# Designing an antibody Fv against a MoaD/ThiS family protein

Target, a MoaD/ThiS family protein from Actinomycetota: MAAQMKTGEGLVRVEFFGPFREFGHRVDLTVPSEVSFEELVSLLEERVGPGFADRAARRNTTFILDSRIVPPQALGEVRVCPGDRAAFALLVGGG

Starting design, an antibody Fv with VH and VL each numbered sequentially from its own first residue: VH: QVQLVQSGGGLVKPGGSLRLSCAASGFFFKVYIMSWIRQAPGKGLEWVSDISGTQGTAEYADFVKGRLTISRDNVKNSMYLHMNSLRVEDTAVYYCARVRGTFNVWGQGTLVTVSA VL: EIVMTQSPGTLSLSPGETATLSCRASQMVNTYYLAWYQQRRGQAPRLLIYGASSRATDTPDRFRGSGSGTDFILTISRLEPEDFAVYYCQYDSDTTVTFGQGTKLEIK

Folding the sequences together gives this model.
Amino acid sequence: MAAQMKTGEGLVRVEFFGPFREFGHRVDLTVPSEVSFEELVSLLEERVGPGFADRAARRNTTFILDSRIVPPQALGEVRVCPGDRAAFALLVGGG
Amino acid sequence: QVQLVQSGGGLVKPGGSLRLSCAASGFFFKVYIMSWIRQAPGKGLEWVSDISGTQGTAEYADFVKGRLTISRDNVKNSMYLHMNSLRVEDTAVYYCARVRGTFNVWGQGTLVTVSA
Amino acid sequence: EIVMTQSPGTLSLSPGETATLSCRASQMVNTYYLAWYQQRRGQAPRLLIYGASSRATDTPDRFRGSGSGTDFILTISRLEPEDFAVYYCQYDSDTTVTFGQGTKLEIK
């Protein structure tokens, strides 16, 4: 337990909504000092099981960081740090 | 630095086969859905197929009718389109693209010509 | 199953003018899945607008997307020479992807 927290490491809380609920309701993920969006997705798949990365990659996925929707074109600039809160959700169809 | 480089293509007779390649660099290939889109000469864009990153789940446009097959190799960071029973109407420039919400990165295109 | 119909097929204008390009869906669609692409002669398409109205990286602010339901508009103000290209709208469902047939914006 204690050996998993290194200097600079910390927790990111990641919540799952809609179809992402198949992976659980929430996970507290240990990350190094910071990670990219792609690194976060890879770490999450390792933690919550196969199929997560494929679901996250779908066109109707919404990524939320610190209560703000991150548009797809901005995902390349994302840095997720210890203490951040993230979420994965379905883009809600109004119809 | 994010790049999709295509290869393959060329002239083939009706009924023939061909394999198109798309090599990716500058990003974590396996976490993205990849796609093929085609464009017949002087015509518009037409989606062909998607393939999921880790599980390799494929989706196809209805016109494919099992003649075109998408695949990927996450070790080589490459995606392929296996084309069989080709017809003249398959003549097009074929583009590979990365999906991030939309098609946000495109390859340069590869021409496939099906002619007697 | 959803058809995206663009109009006009060709639009001839001069630099400095404003272009209005239309895209109509055969049934109501979610605006979040509506995108516009620009294709210059001899080049691959590039993403211009996503979510019906949000500009992609490096899309100039003279490009504006709007609309909802079945009717979507791309407006290009103060046309520059590099804006004369073909424009495609696109709708993605979870299982299929549909492009409009394109609008060619050509210099008068």
């Amino acid at each position: 337990m204690a050996a998993q927290m290194k200097t600079g490491e910390g927790l990111v809380r990641v919540e799952f909504f809609g179809p992402f609920r198949e992976f659980g309701h929430r996970v507290d993920l240990t990350v190094p000092s910071e990670v990219s969006f792609e690194e976060l997705v890879s770490l999450l798949e390792e933690r919550v099981g196969p199929g997560f990365a494929d679901r996250a990659a779908r066109r109707n996925t919404t990524f939320i960081l610190d209560s703000r929707i991150v548009p797809p074109q901005a995902l390349g600039e994302v840095r997720v740090c210890p203490g951040d809160r993230a979420a994965f959700a379905l883009l809600v169809g109004g119809g | 630095q994010v790049q999709l480089v295509q290869s393959g293509g060329g002239l083939v007779k009706p009924g023939g086969s061909l394999r198109l390649s798309c090599a990716a660099s500058g990003f974590f290939f396996k976490v993205y859905i990849m796609s093929w889109i085609r464009q017949a000469p002087g015509k518009g864009l037409e989606w062909v197929s998607d393939i999921s990153g880790t599980q390799g789940t494929a989706e196809y446009a209805d016109f494919v009718k099992g003649r075109l097959t998408i695949s990927r190799d996450n070790v080589k960071n490459s995606m392929y389109l296996h084309m069989n029973s080709l017809r003249v109407e398959d003549t097009a420039v074929y583009y590979c693209a990365r999906v991030r919400g939309t098609f946000n990165v495109w390859g340069q295109g590869t021409l496939v010509t099906v002619s007697a | 199953e959803i058809v995206m119909t663009q109009s006009p097929g060709t639009l001839s204008l001069s630099p400095g003018e404003t272009a209005t390009l239309s895209c109509r869906a055969s049934q109501m669609v979610n605006t979040y899945y509506l995108a516009w692409y620009q294709q210059r002669r001899g080049q691959a398409p590039r993403l211009l607008i996503y979510g019906a109205s949000s500009r992609a990286t490096d899309t100039p602010d003279r490009f504006r997307g709007s609309g909802s339901g079945t009717d979507f508009i791309l407006t290009i103000s103060r046309l520059e020479p590099e804006d004369f290209a073909v424009y495609y709208c696109q709708y993605d469902s979870d299982t299929t992807v549909t492009f409009g047939q394109g609008t060619k914006l050509e210099i008068k």

Structures and outcomes alike were computed; nobody measured binding for any design on this page.

## 1. VH Q55R

The first round changed one residue of CDR-H2 in the parent sequence, the best design so far and here the starting one. The substitution ranked far worse, so the parent sequence stayed as it was. VH Gln55 had packed on target Asp54, and its backbone had hydrogen-bonded to the same residue. With Arg55 the model gave no placement reliable enough to read contacts from. A positive charge might have been expected to suit Asp54, so the contacts leave this drop unexplained.

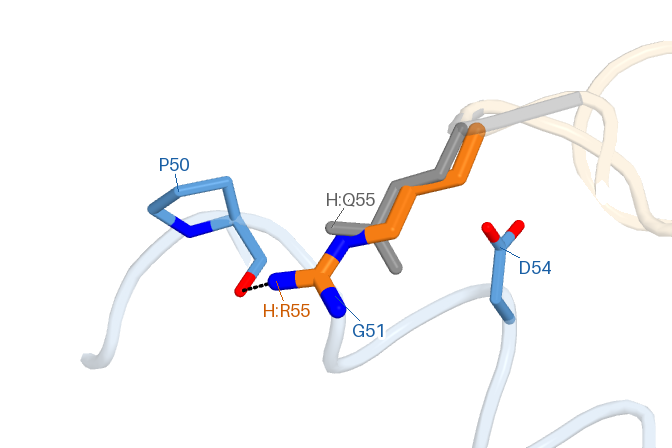
Close-up of VH Q55R near target Pro50, Gly51 and Asp54, with the old side chain in gray, the new one in orange and the target's residues in blue. Throughout, dashed lines are the polar contacts of just the one model drawn; the discussion ignores those that don't recur across predictions.

## 2. VH V31I, VH Q55R and VH R100Q

This round joined substitutions in all three VH loops. Together they came out ahead in the prediction and became the new parent sequence. In CDR-H1, VH Ile31 kept Val31's packing on target Glu38 and Val41 and added Ala53, plausibly because isoleucine is slightly larger. VH Arg55 kept the backbone hydrogen bond to Asp54 but not the packing. In CDR-H3, VH Gln100 gave up Arg100's salt bridge with Glu38 and its packing on Pro72, keeping only Leu75. Q55R had fallen far behind alone, so its setting seems to matter, but the round did not show which partner helped.

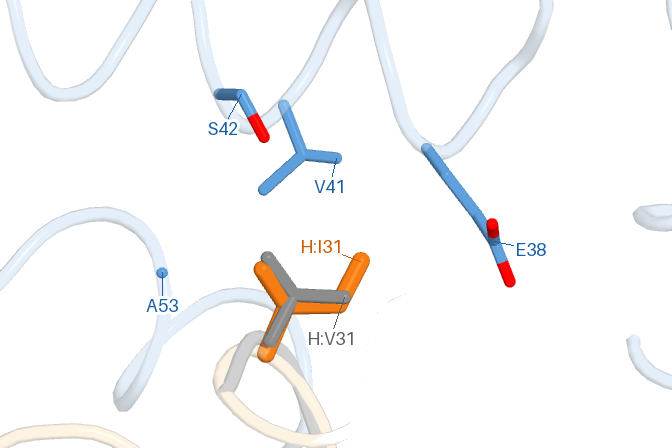
Close-up of VH V31I near target Glu38, Val41, Ser42 and Ala53.

## 3. VL Y33W, VL D92E and VL S93E

Attention moved to VL, with one substitution in CDR-L1 and two in CDR-L3. The trio ranked worse than the parent sequence, which was kept. Oddly, little contact was lost. VL Trp33 still packed on target Asn60 and Leu91 and also reached Arg59; VL Glu92 preserved Asp92's salt bridge and packing with Arg59; and VL Glu93, where Ser93 had made no steady contact, only grazed Arg59. The contacts do not explain the result.

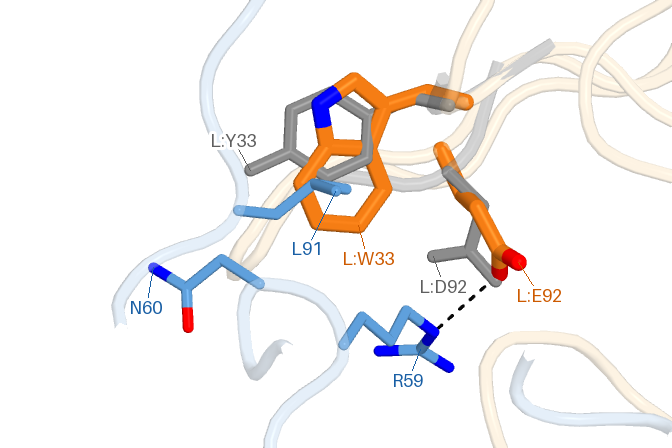
Close-up of VL Y33W and VL D92E near target Arg59, Asn60 and Leu91.

## 4. VH F28H and VH R55N

One substitution fell in CDR-H1 and the other in CDR-H2. The pair came out far behind in the prediction, and the parent sequence carried on. VH Phe28 had packed on target Glu38 and Glu39, with a backbone hydrogen bond to Glu38, while the backbone of VH Arg55 had bonded to Asp54. Neither new residue could be placed with confidence. Histidine is smaller and more polar than phenylalanine, which may have weakened the packing, but the two changes were never separated.

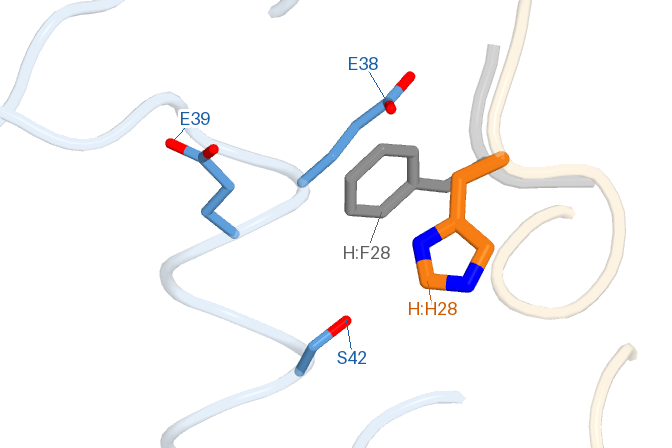
Close-up of VH F28H near target Glu38, Glu39 and Ser42.

## 5. VL D94T

A single CDR-L3 residue changed here. The substitution ranked far worse, and the parent sequence was retained. VL Asp94 had formed a salt bridge with target Arg58 in the starting design, though in the current parent it made only light contact with Arg58 and Asn60. The model found no dependable position for Thr94. Threonine carries no negative charge to offer Arg58, a likely reason for the drop, and no other change was present to share the blame.

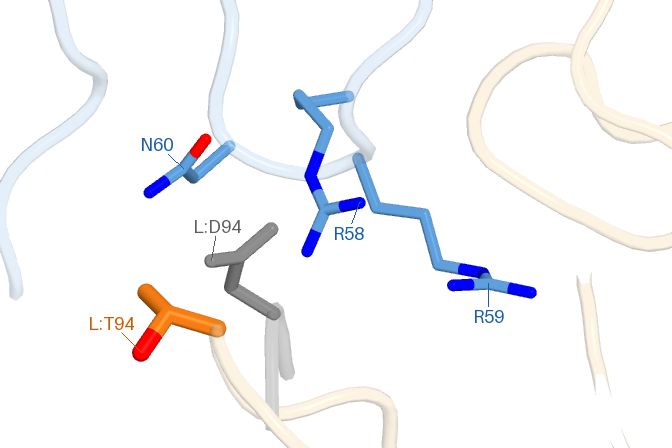
Close-up of VL D94T near target Arg58, Arg59 and Asn60.

## 6. VH R55Y and VL Y50A

The round paired a CDR-H2 substitution with one in the VL framework. It ranked far worse, leaving the parent sequence unchanged. VH Tyr55 actually gained contacts: its side chain hydrogen-bonded to the backbone of target Pro50 and packed on Pro50 and Gly51, and its backbone kept the bond to Asp54. VL Tyr50, by contrast, had packed on Pro71 and Gln73, and Ala50 only brushed Gln73. Losing that large aromatic side chain may have cost more than Tyr55 added, though the round cannot prove it.

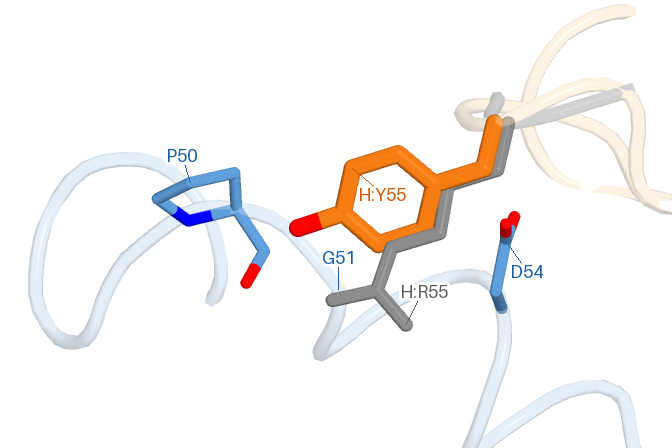
Close-up of VH R55Y near target Pro50, Gly51 and Asp54.

## 7. VH T54S, VH R55G and VH Q100H

Two neighbors in CDR-H2 changed together with one residue in CDR-H3. The combination fell far behind in the prediction, and the parent sequence stood. Previously VH Thr54 had hydrogen-bonded to target Asp54 through both backbone and side chain, the backbone of VH Arg55 had bonded to the same aspartate, and VH Gln100 had packed on Leu75. None of the replacements was placed clearly enough to compare, so the loss cannot be assigned to any one of them.

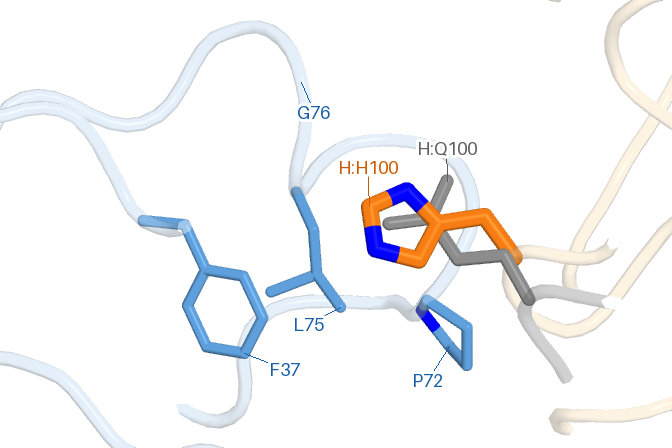
Close-up of VH Q100H near target Phe37, Pro72, Leu75 and Gly76.

## 8. VH Y32K and VL S93A

Here a CDR-H1 tyrosine and a CDR-L3 serine were replaced. The result ranked far worse, and the parent sequence did not change. VH Tyr32 had packed on target Glu38 and hydrogen-bonded to it; VL Ser93 had made no steady contact. The modelled poses of both new residues were too uncertain to interpret. Lysine's positive charge should suit Glu38, so the missing aromatic ring is a possible reason, with the VL change not ruled out.

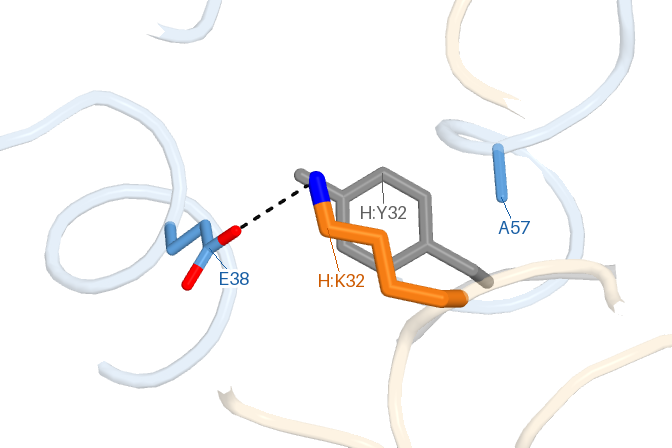
Close-up of VH Y32K near target Glu38 and Ala57.

## 9. VH T102S

This round made one small substitution in CDR-H3. It ranked better and became the parent sequence. VH Thr102 had only skimmed target Gln73, whereas Ser102 hydrogen-bonded to it and packed on it. Serine's smaller side chain, still polar, may have allowed the closer approach. Elsewhere, VL Tyr32 gained packing on Pro72 while VH Gln100 lost its packing on Leu75. Because nothing else was altered, the gain belongs to this substitution.

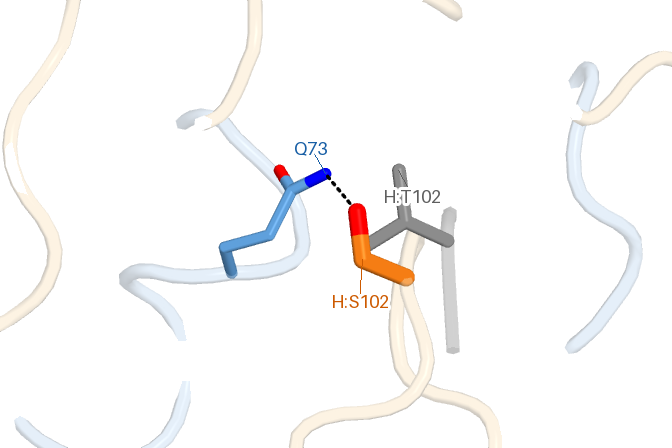
Close-up of VH T102S near target Gln73.

## 10. VH I33R, VL D92H and VL D94S

One CDR-H1 residue and two CDR-L3 residues changed at once. The set came out far behind, so the parent sequence was kept. VH Ile33 had packed on target Ala57, VL Asp92 had held Arg59 by a salt bridge and packing, and VL Asp94 had done the same with Arg58 while also packing on Asn60. The new contacts could not be read with confidence. Adding an arginine and removing two acids beside Arg58 and Arg59 probably set like charges against each other, although the shares are unknown.

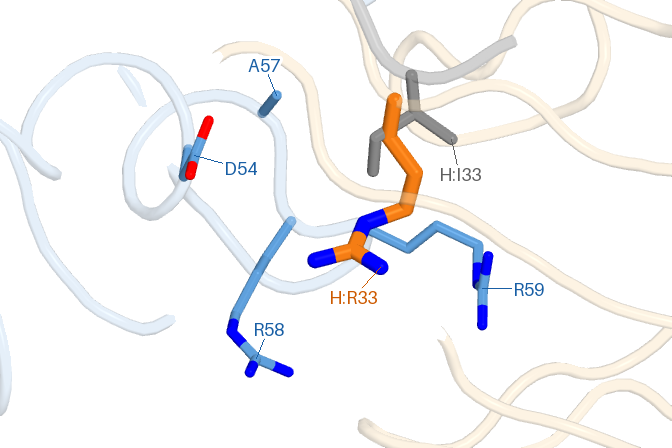
Close-up of VH I33R near target Asp54, Ala57, Arg58 and Arg59.

## 11. VH Q100H, VL D94S and VL V97N

The substitutions spanned CDR-H3 and CDR-L3. They ranked far worse as a group, and the parent sequence remained in place. VH Gln100 had made slight contact with target Pro72, Gln73, Leu75 and Gly76, and VL Val97 had just reached Arg59. VL Asp94 had the firmest role, with a salt bridge to Arg58 and packing on Arg58 and Asn60. No trustworthy pose emerged for the replacements. Loss of the charge at VL 94 is the likeliest reason, in keeping with D94T alone.

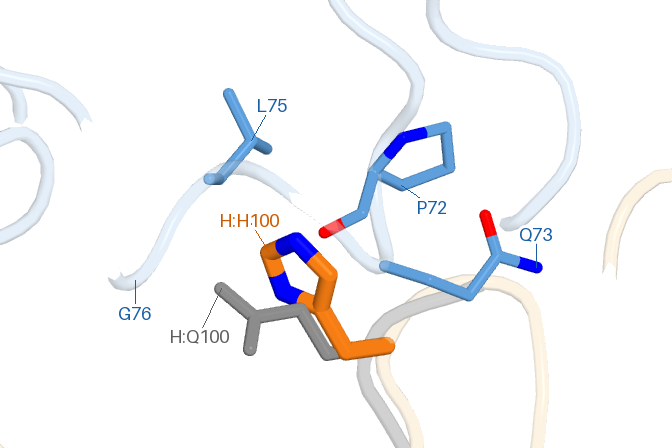
Close-up of VH Q100H, laid onto the earlier design's pose, near target Pro72, Gln73, Leu75 and Gly76.

## 12. VH F27I and VL Y32S

An aromatic residue was replaced in CDR-H1 and another in CDR-L1. The pair ranked far worse, and the parent sequence was unaffected. VH Phe27 had touched target Glu38 lightly, and Ile27 made no steady contact. VL Tyr32 had packed on Pro72 and Leu91, while Ser32 kept only a faint touch on Leu91. The backbone bond from VH Phe28 to Glu38 and the packing of VL Tyr50 on Pro71 also disappeared. New packing by VH Arg55 on Gly51 and VL Asn30 on Gly93 did not make up for this. Serine's small size probably explains the lost VL packing.

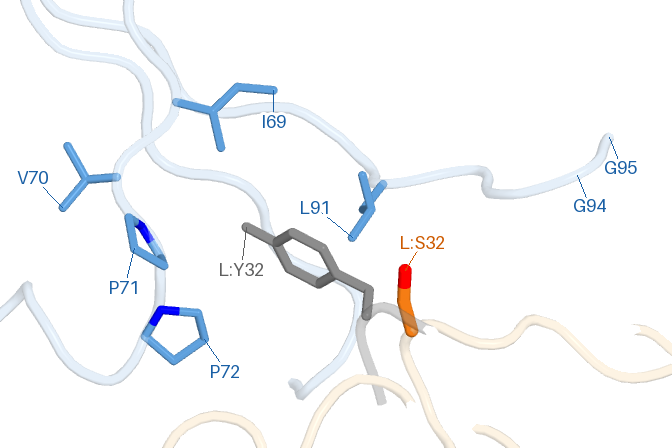
Close-up of VL Y32S near target residues including Pro71, Pro72, Leu91 and Gly94.

## 13. VH Q100T and VL S93E

These substitutions lay in CDR-H3 and CDR-L3. Together they came out far behind in the prediction, and the parent sequence held. Both original residues had made only light contact: VH Gln100 with target Pro72, Gln73, Leu75 and Gly76, and VL Ser93 with Arg59. The model was unsure where either replacement sat. Such slight contacts do not account for so large a drop.

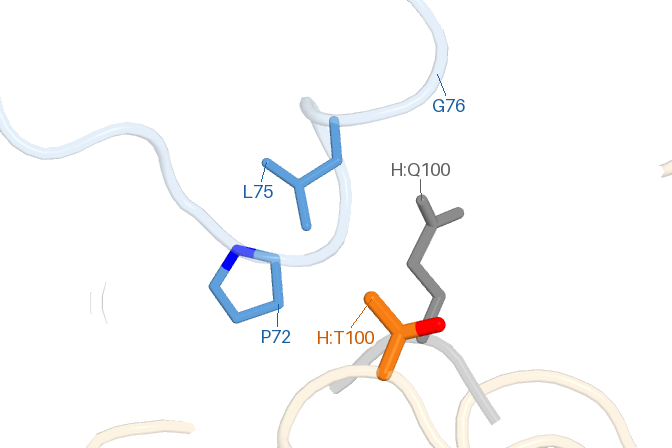
Close-up of VH Q100T near target Pro72, Leu75 and Gly76.

## 14. VH G53T, VL T31S and VL S93D

One CDR-H2 glycine and two VL loop residues were substituted. The design ranked worse, and the parent sequence was not replaced. VH Thr53 kept Gly53's backbone hydrogen bond to target Asp54 and added packing and side-chain hydrogen bonds to that residue. Meanwhile VH Ser52 lost its bond to Asp54, and VH Arg55 lost its side-chain bond to the backbone of Pro50. The bulkier threonine may have disturbed its neighbors. The VL changes left their own contacts essentially unchanged.

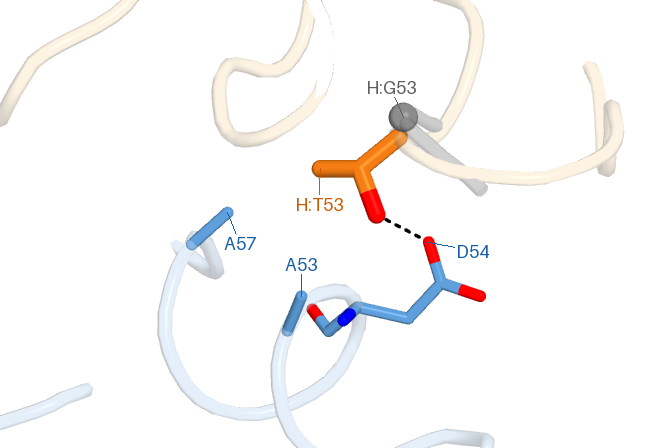
Close-up of VH G53T near target Ala53, Asp54 and Ala57.

## 15. VH S102N and VL V97N

CDR-H3 and CDR-L3 each received an asparagine. The two together ranked better and formed the new parent sequence. VH Asn102 kept the hydrogen bond to target Gln73 but not Ser102's packing, and VL Asn97 grazed Arg59 as Val97 had. Around them, VH Asn104 and the backbone of VH Gln100 gained hydrogen bonds to Gln73, and Gln100 packed on Leu75 again. VL Tyr32 lost packing on Pro72, and VL Asp94 on Asn60. The added polar contacts with Gln73 may explain the gain, but the substitutions were not tested apart.

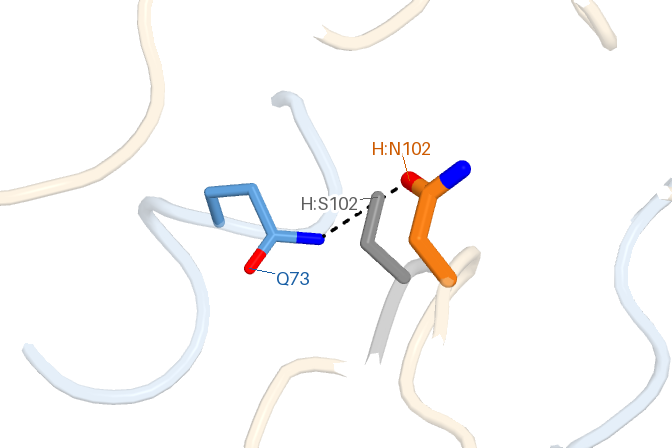
Close-up of VH S102N near target Gln73.

## 16. VH D50Y, VH G56K and VH N104M

Two CDR-H2 residues and one CDR-H3 residue changed. The trio ranked far worse, so the parent sequence stayed. VH Tyr50 packed on target Arg59 but could not replace Asp50's salt bridge. VH Lys56 touched Asp54 only lightly, as Gly56 had. VH Met104 lost both the hydrogen bond to Gln73 and the packing on it, probably because its side chain is far less polar than asparagine's. VH Gln100's backbone bond to Gln73 went too, as did packing by VH Ile33 on Arg58 and VL Leu47 on Gln73. Extra packing by VH Arg55 did not compensate.

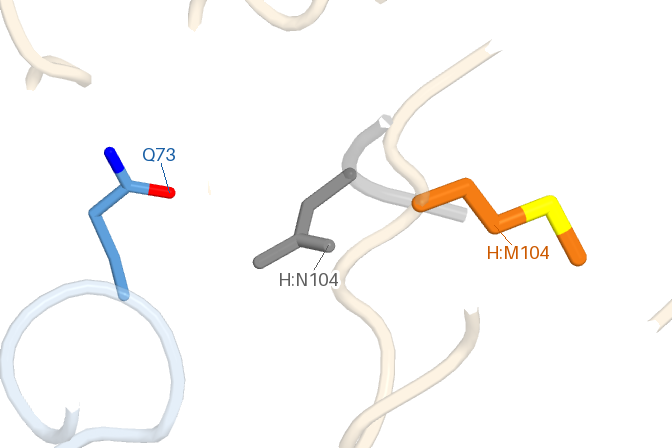
Close-up of VH N104M near target Gln73.

## The design after the last round

The parent sequence from round 15 was the overall best, and it ranked far better than the starting design. It carried V31I, Q55R, R100Q and T102N in VH, and V97N in VL.

Final design, VH and VL: VH: QVQLVQSGGGLVKPGGSLRLSCAASGFFFKIYIMSWIRQAPGKGLEWVSDISGTRGTAEYADFVKGRLTISRDNVKNSMYLHMNSLRVEDTAVYYCARVQGNFNVWGQGTLVTVSA VL: EIVMTQSPGTLSLSPGETATLSCRASQMVNTYYLAWYQQRRGQAPRLLIYGASSRATDTPDRFRGSGSGTDFILTISRLEPEDFAVYYCQYDSDTTNTFGQGTKLEIK

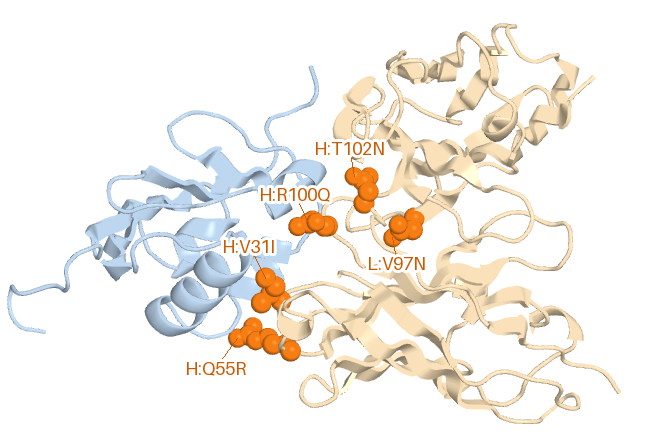
The whole final complex, with the target in pale blue, the binder in pale orange and the side chains that differ from the start as orange spheres.

## What this target wants from a binder

The predictions favored acids facing target Arg58 and Arg59. VL Asp94 had the clearest support, since its loss was harmful alone; VH Asp50 and VL Asp92 made salt bridges with Arg59, but were changed only in company. Positive charge at VH 33 is best avoided there.

Around target Asp54, the favored CDR-H2 had small residues at VH 52 to 54, supplying backbone and side-chain hydrogen bonds. VH 55 depended on context: arginine failed alone in the starting design yet belonged to the best one.

Near target Glu38, aromatic residues at VH 28 and 32 were favored, with isoleucine at VH 31 for packing. Toward target Gln73, small polar side chains suited VH 102, where serine beat threonine on its own, and asparagine served at VH 104. Glutamine at VH 100 was preferred to histidine or threonine, though only in mixed rounds.

On the VL side, tyrosines at 32, 33 and 50 packed along target Leu91, Pro71 and Gln73. Cutting 32 or 50 down to a small residue looked unwise, and tryptophan at 33 brought no visible benefit. More contacts did not always mean a better rank.